Helical minibinder recognition of a FeoA-like domain

A tryptophan, set beside a phenylalanine in a loop, was the most distinctive residue of the site on the target, a ferrous iron transporter FeoA-like domain-containing protein from Bacillaceae. All structures were modelled, and the effects on binding are estimates that no experiment has tested.

Target sequence: MDLHAVQLGEKVKVKDLQQVDALLMKRLNAFGVKEGCQVCMIQKGWFSGACIMECQGQKIGLRKKDLMNIKVEQL

Starting 82-residue minibinder: HNQQEEEELLEEYEDLLVLMVELLFNAMSLVRRGASPEELERIRRRFNAKFREAMELARRHGYDTSEARELHRMFEEVMAQQ

Structure prediction before any mutation:
């Protein structure tokens, strides 16, 4: 499944990032986000459709379309 | 006209707003944990840089600025809590 299907507050594990575009991938690398990281959705569909996930205490901004490209699995 | 270029500029603007939201949420976290003045100043500089970029793109291309301005107001409100 992907982040689009994840409920607010639900904790999931990153499974695959191969479809993430190059700019987002640079940001995820800078935050230390990789396969196996536990993430939680904090906000969905805010200003300009902005979504926020949290990983290791850091908040990471995502576009709505980015949610479909981040593959996850339930813990 | 160049539809690809127009789409890229709109995406650039929307990406700036997403980054401003990201900085707002991280600023809230910094304030809650009593972050140093240096950390707070650093995130303020990053937010203001993105805000200026967003306002310039919006001014140049006629995008609505109400969301960017509201994010700026909210950011300043968060920062004033310290």
């Amino acid at each position: 499944m992907d982040l689009h299907a994840v409920q607010l507050g639900e904790k999931v594990k990153v499974k695959d990032l191969q479809q993430v575009d190059a700019l987002l991938m640079k940001r995820l690398n800078a935050f230390g986000v990789k396969e196996g990281c536990q993430v939680c959705m904090i906000q969905k569909g805010w200003f300009s459709g902005a979504c926020i996930m949290e990983c290791q205490g850091q908040k990471i901004g995502l576009r709505k379309k980015d949610l479909m490209n981040i593959k996850v699995e339930q813990l | 006209h160049n539809q690809q270029e127009e789409e890229e500029l709109l995406e650039e603007y929307e990406d700036l707003l997403v980054l401003m939201v990201e900085l707002l949420f991280n600023a809230m976290s910094l304030v809650r944990r009593g972050a140093s003045p240096e950390e707070l100043e650093r995130i303020r500089r990053r937010f203001n840089a993105k805000f200026r970029e967003a306002m310039e793109l919006a001014r140049r291309h006629g995008y609505d600025t109400s969301e960017a301005r509201e994010l700026h107001r909210m950011f300043e409100e968060v920062m004033a809590q310290q």

The binder's first helix lay across the target's strands, presenting Val18, Val21, Glu22 and Phe25, while polar side chains along it met the target's basic Arg27, Lys59, Arg63 and Lys65. Together with the third helix, it also covered the loop bearing target Trp46, Phe47 and Ser48. Each candidate carried mutations in the binder and was made from, and compared with, the best design so far.

With Leu19Gln/Phe25Leu/Asn26Asp, predicted affinity fell sharply. Binder Phe25 had rested against target Ile42, Gln43, Trp46, Ile52 and Lys59, and binder Asn26 had hydrogen-bonded to that lysine's backbone. The candidate could not be placed reliably on the target. Leucine offers less surface than phenylalanine and aspartate lacks an amide donor, so either change may have contributed.

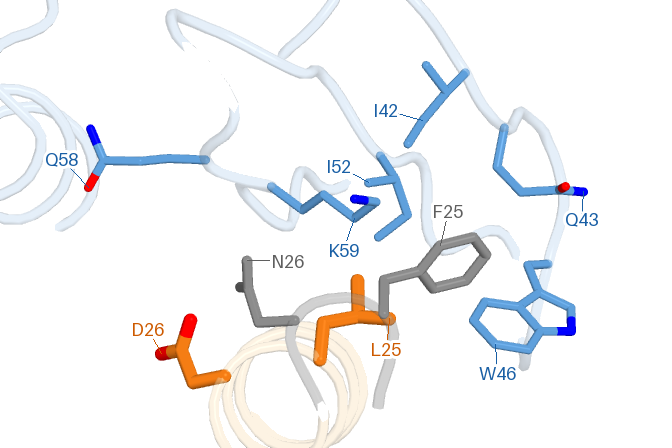
Phe25Leu and Asn26Asp are shown with old side chains in gray, new ones in orange and target residues, including Trp46, Ile52 and Lys59, in blue. Dashes in these pictures mark polar contacts in a single prediction; some don't hold up in repeat predictions, and the text doesn't count them.

Val18Ala/Glu70Leu was expected to give a much weaker binder. Valine had sat against target Ala50, Gly61 and Leu62, which alanine only grazed, whereas Leu70 kept the binder's contact with target Phe47. Losses elsewhere included the salt bridge from binder Asp15 to target Arg63. An underfilled space at position 18 seemed the likelier cause.

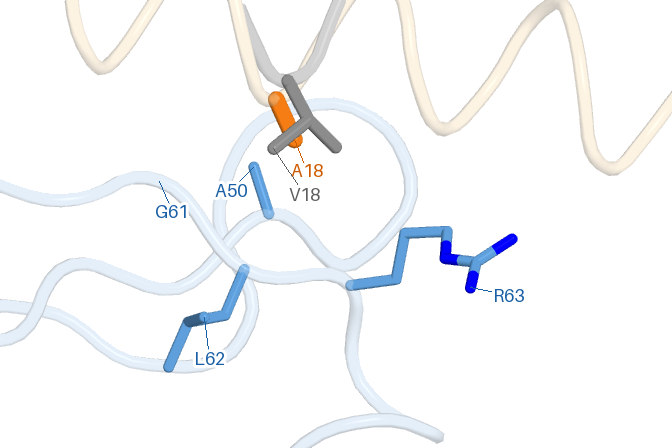
Val18Ala is shown with target Ala50, Gly61, Leu62 and Arg63.

The modelled interface deteriorated severely with Glu22Met/Asn26Glu. Binder Glu22 had formed a salt bridge with target Arg27, lain against Phe31, Ile60 and Gly61, and hydrogen-bonded to the Gly61 backbone. Methionine could not be expected to replace those polar interactions, and the amide at position 26 was removed as well. No dependable binding arrangement emerged.

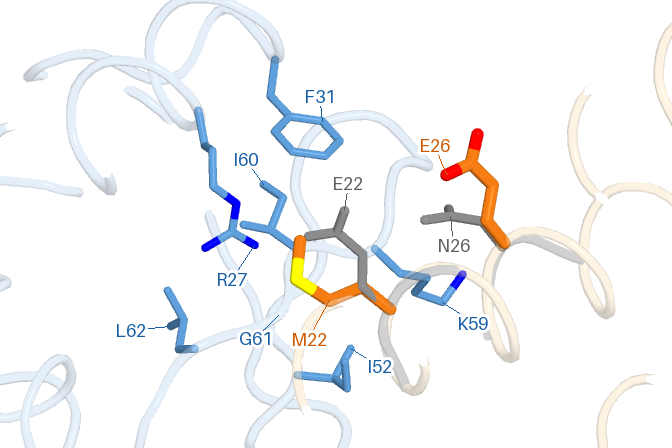
Glu22Met and Asn26Glu are overlaid on the earlier pose beside target Arg27, Phe31, Lys59 and Gly61.

Val18Phe/Val21Tyr/Leu71Tyr was predicted to destabilize the complex greatly. Both valines had fitted against target Ala50, with binder Val21 also meeting target Trp46 and Ile52, and the leucine had touched target Phe47. The aromatic replacements may have crowded this close approach, although their contacts could not be established.

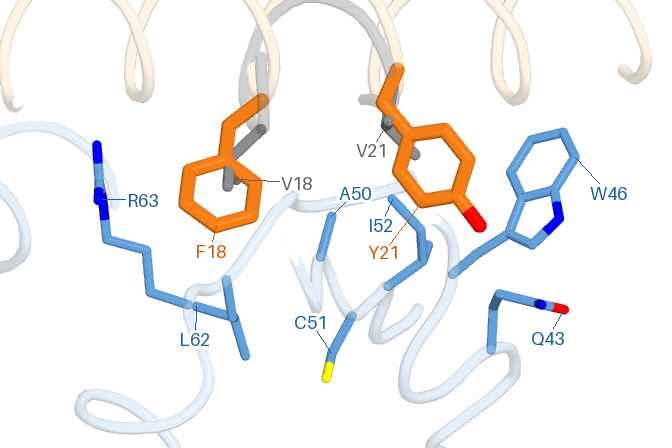
Val21Tyr and Val18Phe appear with target Trp46, Ala50, Ile52 and Leu62.

Predicted affinity dropped steeply for Val21Met/Glu22Leu/Met74Val, and the binder's position became uncertain. Leucine could offer neither a charge to target Arg27 nor a hydrogen bond to Gly61. The other mutations reshaped side chains that had bordered target Trp46, so the loss could not be assigned to position 22 alone.

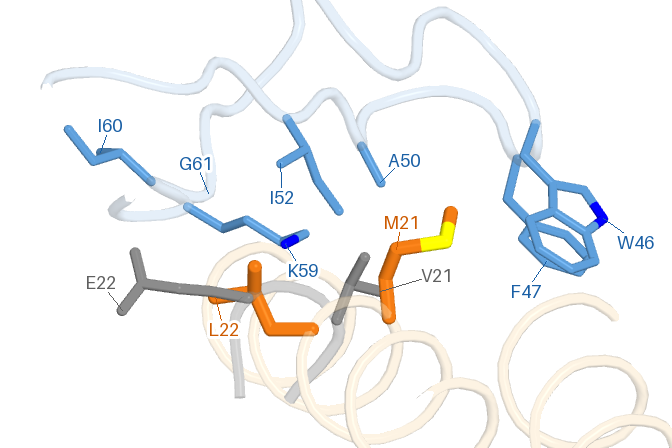
Glu22Leu and Val21Met are drawn with target Trp46, Ile52, Ile60 and Gly61.

Leu19Gln/Asn26Gln/Ser29Glu made the modelled interface far worse. Binder Gln26 kept the backbone hydrogen bond to target Lys59 but no longer packed against it, and binder Glu29 only brushed the lysine to which serine had hydrogen-bonded. Opposite charges thus did not guarantee a salt bridge. Position 19 lost its faint touch on target Arg27, and binder Asp15 its pairing with target Arg63.

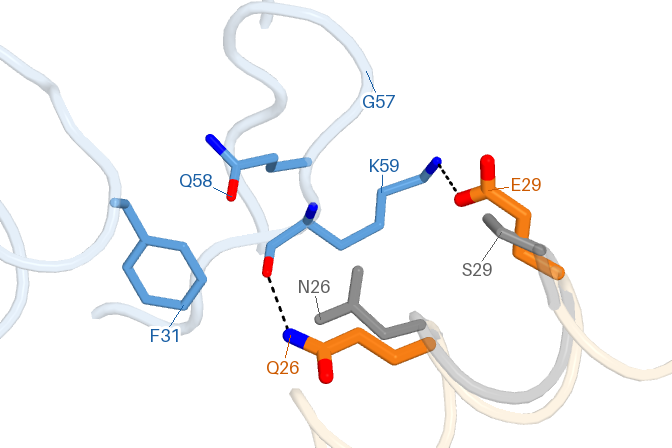
Asn26Gln and Ser29Glu are shown near target Gly57, Gln58 and Lys59.

The Leu19Ile/Asn26Lys candidate was expected to bind far more weakly. Binder Ile19 made no lasting contact, and Lys26, like glutamine before it, preserved the hydrogen bond to target Lys59 without the packing. A new salt bridge from binder Glu11 to target Arg63 did not compensate. The compact asparagine may have fitted best, though both candidates had also given up Leu19.

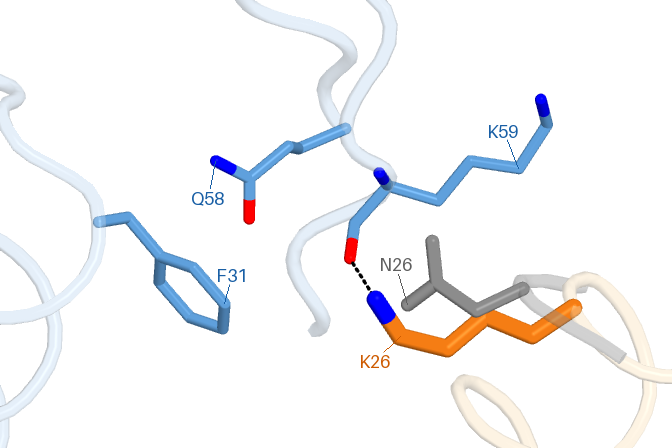
Asn26Lys appears with target Phe31, Gln58 and Lys59.

With Glu11Tyr/Glu70Ile/Met74Val, predicted affinity fell. Tyrosine exchanged a salt bridge with target Lys65 for packing against Arg63, which lost its pairing with binder Asp15. Isoleucine still met target Phe47, but valine did not reach the Trp46 and Phe47 rings that methionine had touched. Lost charge pairing and lost loop coverage were both plausible costs.

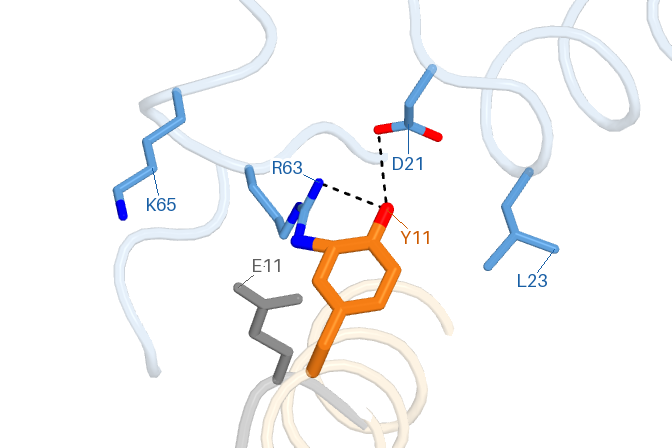
Glu11Tyr is shown with target Asp21, Leu23, Arg63 and Lys65.

Leu19Tyr/Met74Val was predicted to destabilize the complex strongly. Tyrosine leaned on target Arg27, which leucine had scarcely reached, while valine again fell short of the aromatic loop. Shortening position 74 probably hurt, but the contacts did not explain why this candidate fared worse than the previous one.

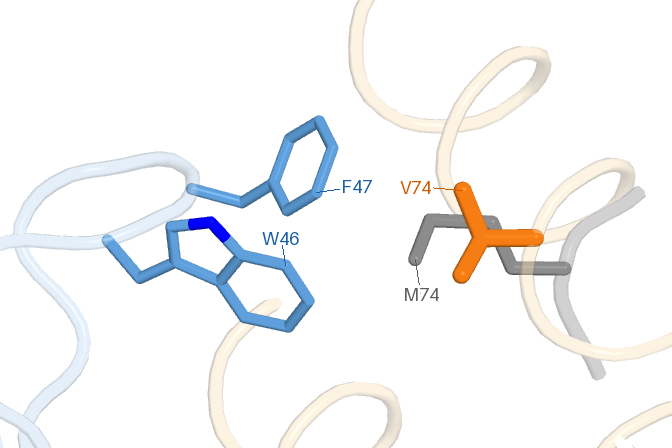
Met74Val is drawn beside target Trp46 and Phe47.

Val21Met/Glu22Met/Glu70Trp caused a large deterioration of the modelled interface, leaving no trustworthy placement. The carboxylate that had engaged target Arg27 and Gly61 was again missing, and bulkier residues replaced those beside target Trp46 and Phe47. Lost polar bonds, crowding or both could have been responsible.

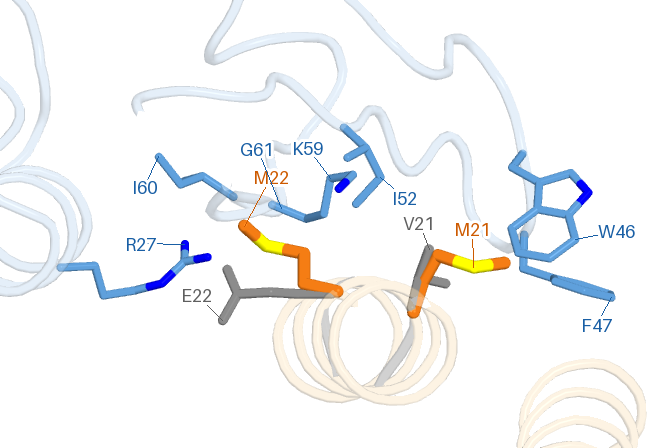
Val21Met and Glu22Met are superposed on the earlier pose with target Arg27, Trp46, Ile52 and Gly61.

For Glu22Lys/Glu70Tyr, predicted affinity fell heavily. Lysine put a positive charge where glutamate had paired with target Arg27, and the binder found no well-defined position. Repulsion was a reasonable inference, although the effect of tyrosine at a position that had touched target Phe47 could not be separated from it.

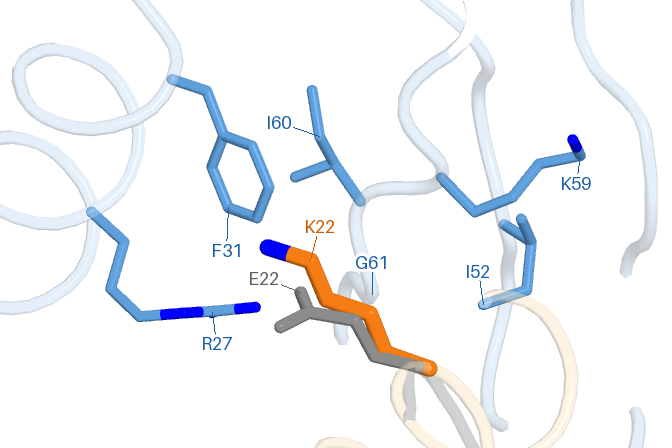
Glu22Lys is laid onto the earlier pose near target Arg27, Phe31 and Gly61.

Glu11Asp/Glu22Arg/Phe25Leu was expected to yield a much weaker binder. It shortened the acid that had reached target Lys65, reversed the charge facing Arg27 and removed the ring from the patch around Ile52. With no reliable model of the complex, any of these remained a possible cause.

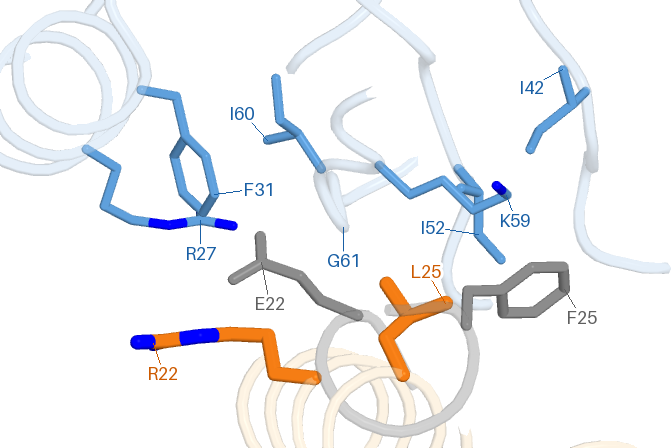
Glu22Arg and Phe25Leu appear with target Arg27, Ile42, Ile52 and Lys59.

The modelled interface deteriorated greatly with Val21Tyr/Phe25Ala/Glu67Leu. Tyrosine hydrogen-bonded to target Gln43 and spread over the loop and adjoining strand, but alanine retained only target Ile52 and Lys59 from the phenylalanine's patch. Leucine gave up the hydrogen bond to target Ser48, and nearby packing shifted, with binder Leu24 leaving target Trp46. A ring at position 21 apparently could not make up for these losses.

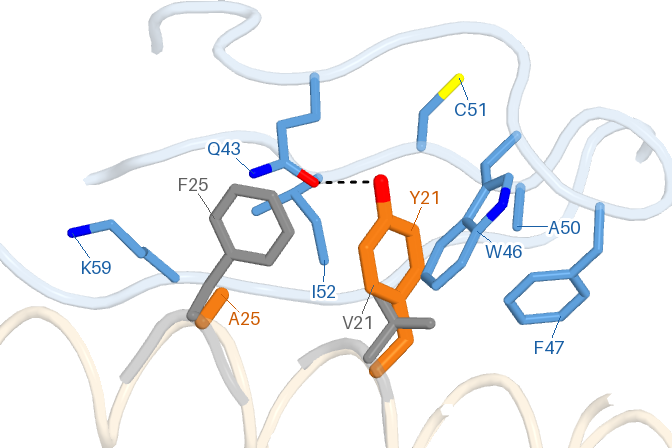
Val21Tyr and Phe25Ala are shown with target Gln43, Trp46, Ile52 and Lys59.

With Glu6Arg/Met20Gln/Met79Glu, predicted affinity rose, and this candidate replaced the starting sequence as the best design so far. None of these positions held a persistent target contact before or after, but binder Leu71 now reached target Trp46. An indirect adjustment of the helices was possible, though the contacts did not reveal which mutation mattered or why.

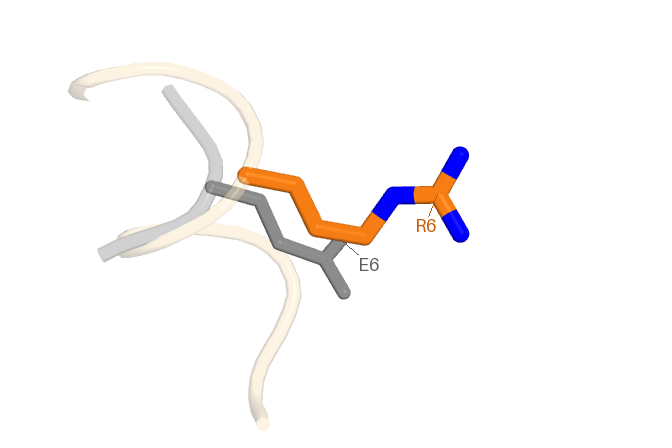
Glu6Arg is shown with no target residue near enough to be drawn.

Ser29Asn/Glu67Ala was predicted to destabilize the new complex severely. Asparagine only skimmed target Gly57 and Lys59, losing the serine's hydrogen bond, while alanine stayed against target Phe47 but no longer bonded to Ser48. Binder Leu71 also withdrew from target Trp46. The result suggested that one or both hydrogen bonds helped to seat the helices.

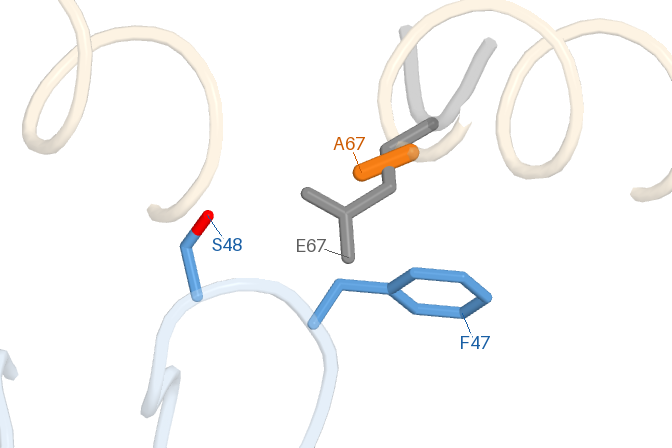
Glu67Ala is drawn beside target Phe47 and Ser48.

Predicted affinity declined sharply with Leu24Ile/Phe25Met/Glu70Tyr. Methionine kept target Trp46, Ile52 and Lys59 but missed Ile42 and Gln43, and binder positions 24 and 71 both lost the tryptophan. Tyrosine maintained the contact with target Phe47. Thinner coverage of the tryptophan and the neighbouring strand was the likely explanation.

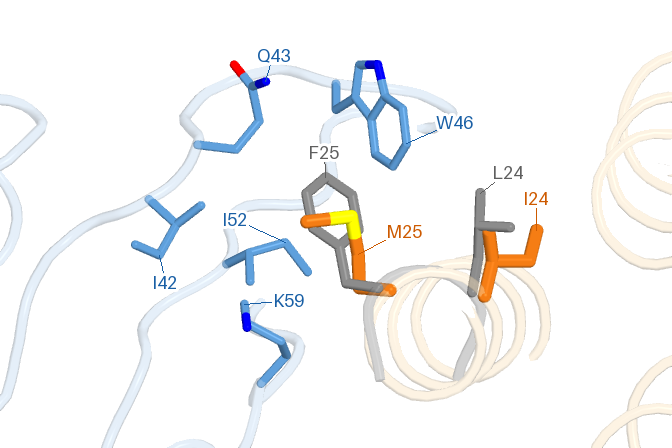
Phe25Met and Leu24Ile appear with target Ile42, Gln43, Trp46 and Ile52.

His1Pro/Val21Ile/Arg32Glu left predicted affinity essentially unchanged and was not carried forward. Binder positions 1 and 32 made no sustained target contact in either form. Isoleucine held target Trp46 and Ile52 but not Ala50, and binder Leu17 slipped from target Ser48. Position 21 therefore seemed to tolerate a slightly larger branched residue.

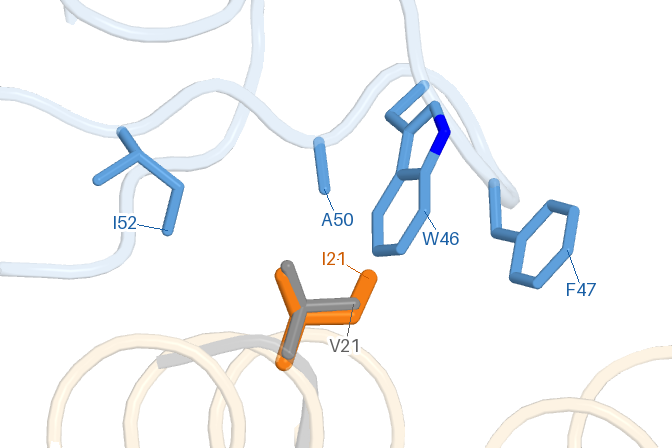
Val21Ile is shown with target Trp46, Phe47, Ala50 and Ile52.

The modelled interface improved with Asn2Ser/Leu17Ile, which became the best design so far. Leucine had touched only target Ser48, whereas isoleucine also met Phe47, and position 2 remained out of contact. Fuller packing on the loop may have outweighed the loss of the salt bridge from binder Asp15 to target Arg63, although neither mutation was tried alone.

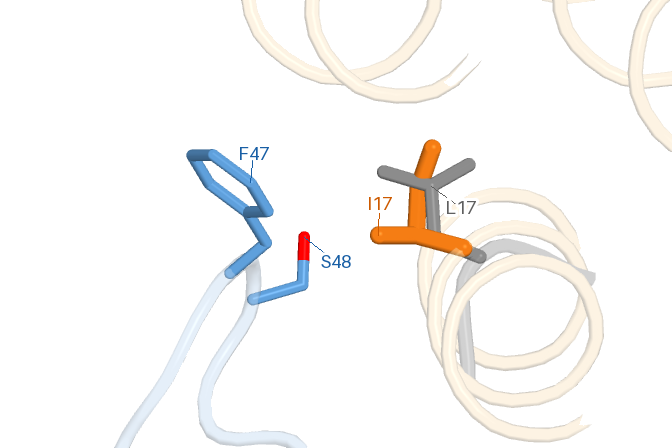
Leu17Ile is drawn beside target Phe47 and Ser48.

The Glu22Arg/Arg32Lys candidate was expected to be a far weaker binder, and could not be positioned with confidence. Lysine conserved the positive charge of binder Arg32, which by then lay near target Lys59. The more drastic change, and the probable cause, was replacing the acid that engaged target Arg27 and Gly61 with a base.

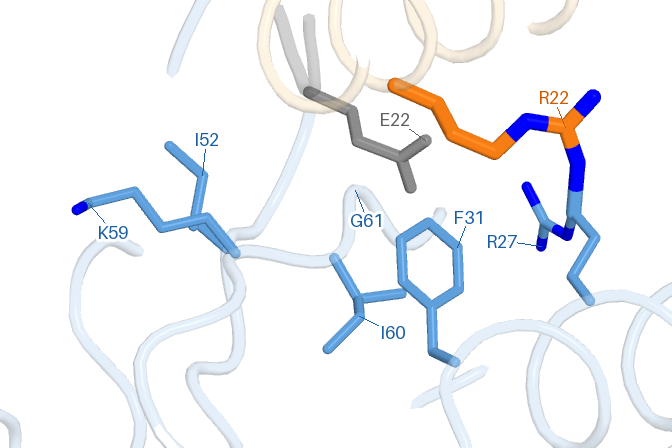
Glu22Arg appears with target Arg27, Phe31, Ile60 and Gly61.

The best design overall combined Glu6Arg/Met20Gln/Met79Glu with Asn2Ser/Leu17Ile. Its interface was modelled with confidence, and it was expected to bind more strongly than the starting design.

Final sequence: HSQQEREELLEEYEDLIVLQVELLFNAMSLVRRGASPEELERIRRRFNAKFREAMELARRHGYDTSEARELHRMFEEVEAQQ

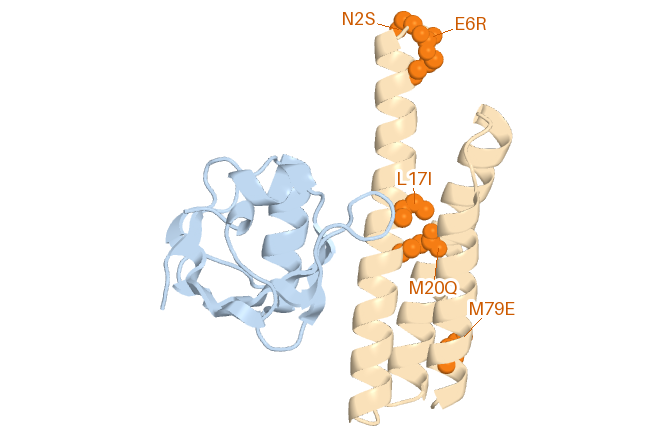
The final complex is shown with the target in pale blue, the binder in pale orange and side chains that differ from the start as orange spheres.

Taken together, the predictions favored an intact central face on the first helix, with the caveat that mutations were always made in groups. Binder Glu22 supplied an acid for target Arg27 and the Gly61 backbone, and Phe25 gave the binder a broad ring spanning target Ile42, Gln43, Trp46, Ile52 and Lys59. Every candidate that replaced either fared much worse. Compact branched residues suited the surface around target Ala50, with valine at binder position 18 and valine or isoleucine at 21.

The models also favored surrounding target Trp46 and Phe47 with the binder's hydrophobic Ile17, Leu24, Leu71 and Met74, and keeping binder Asn26 and Ser29 for target Lys59, binder Glu67 for target Ser48, and binder Glu11 for target Lys65. They argued against hydrophobic or basic residues at position 22, smaller ones at 25 or 74, aromatic rings at 18 or 21, and longer side chains at 26 or 29. The predicted gains came with mutations beside the aromatic loop or away from the contact surface, which left the central residues in place.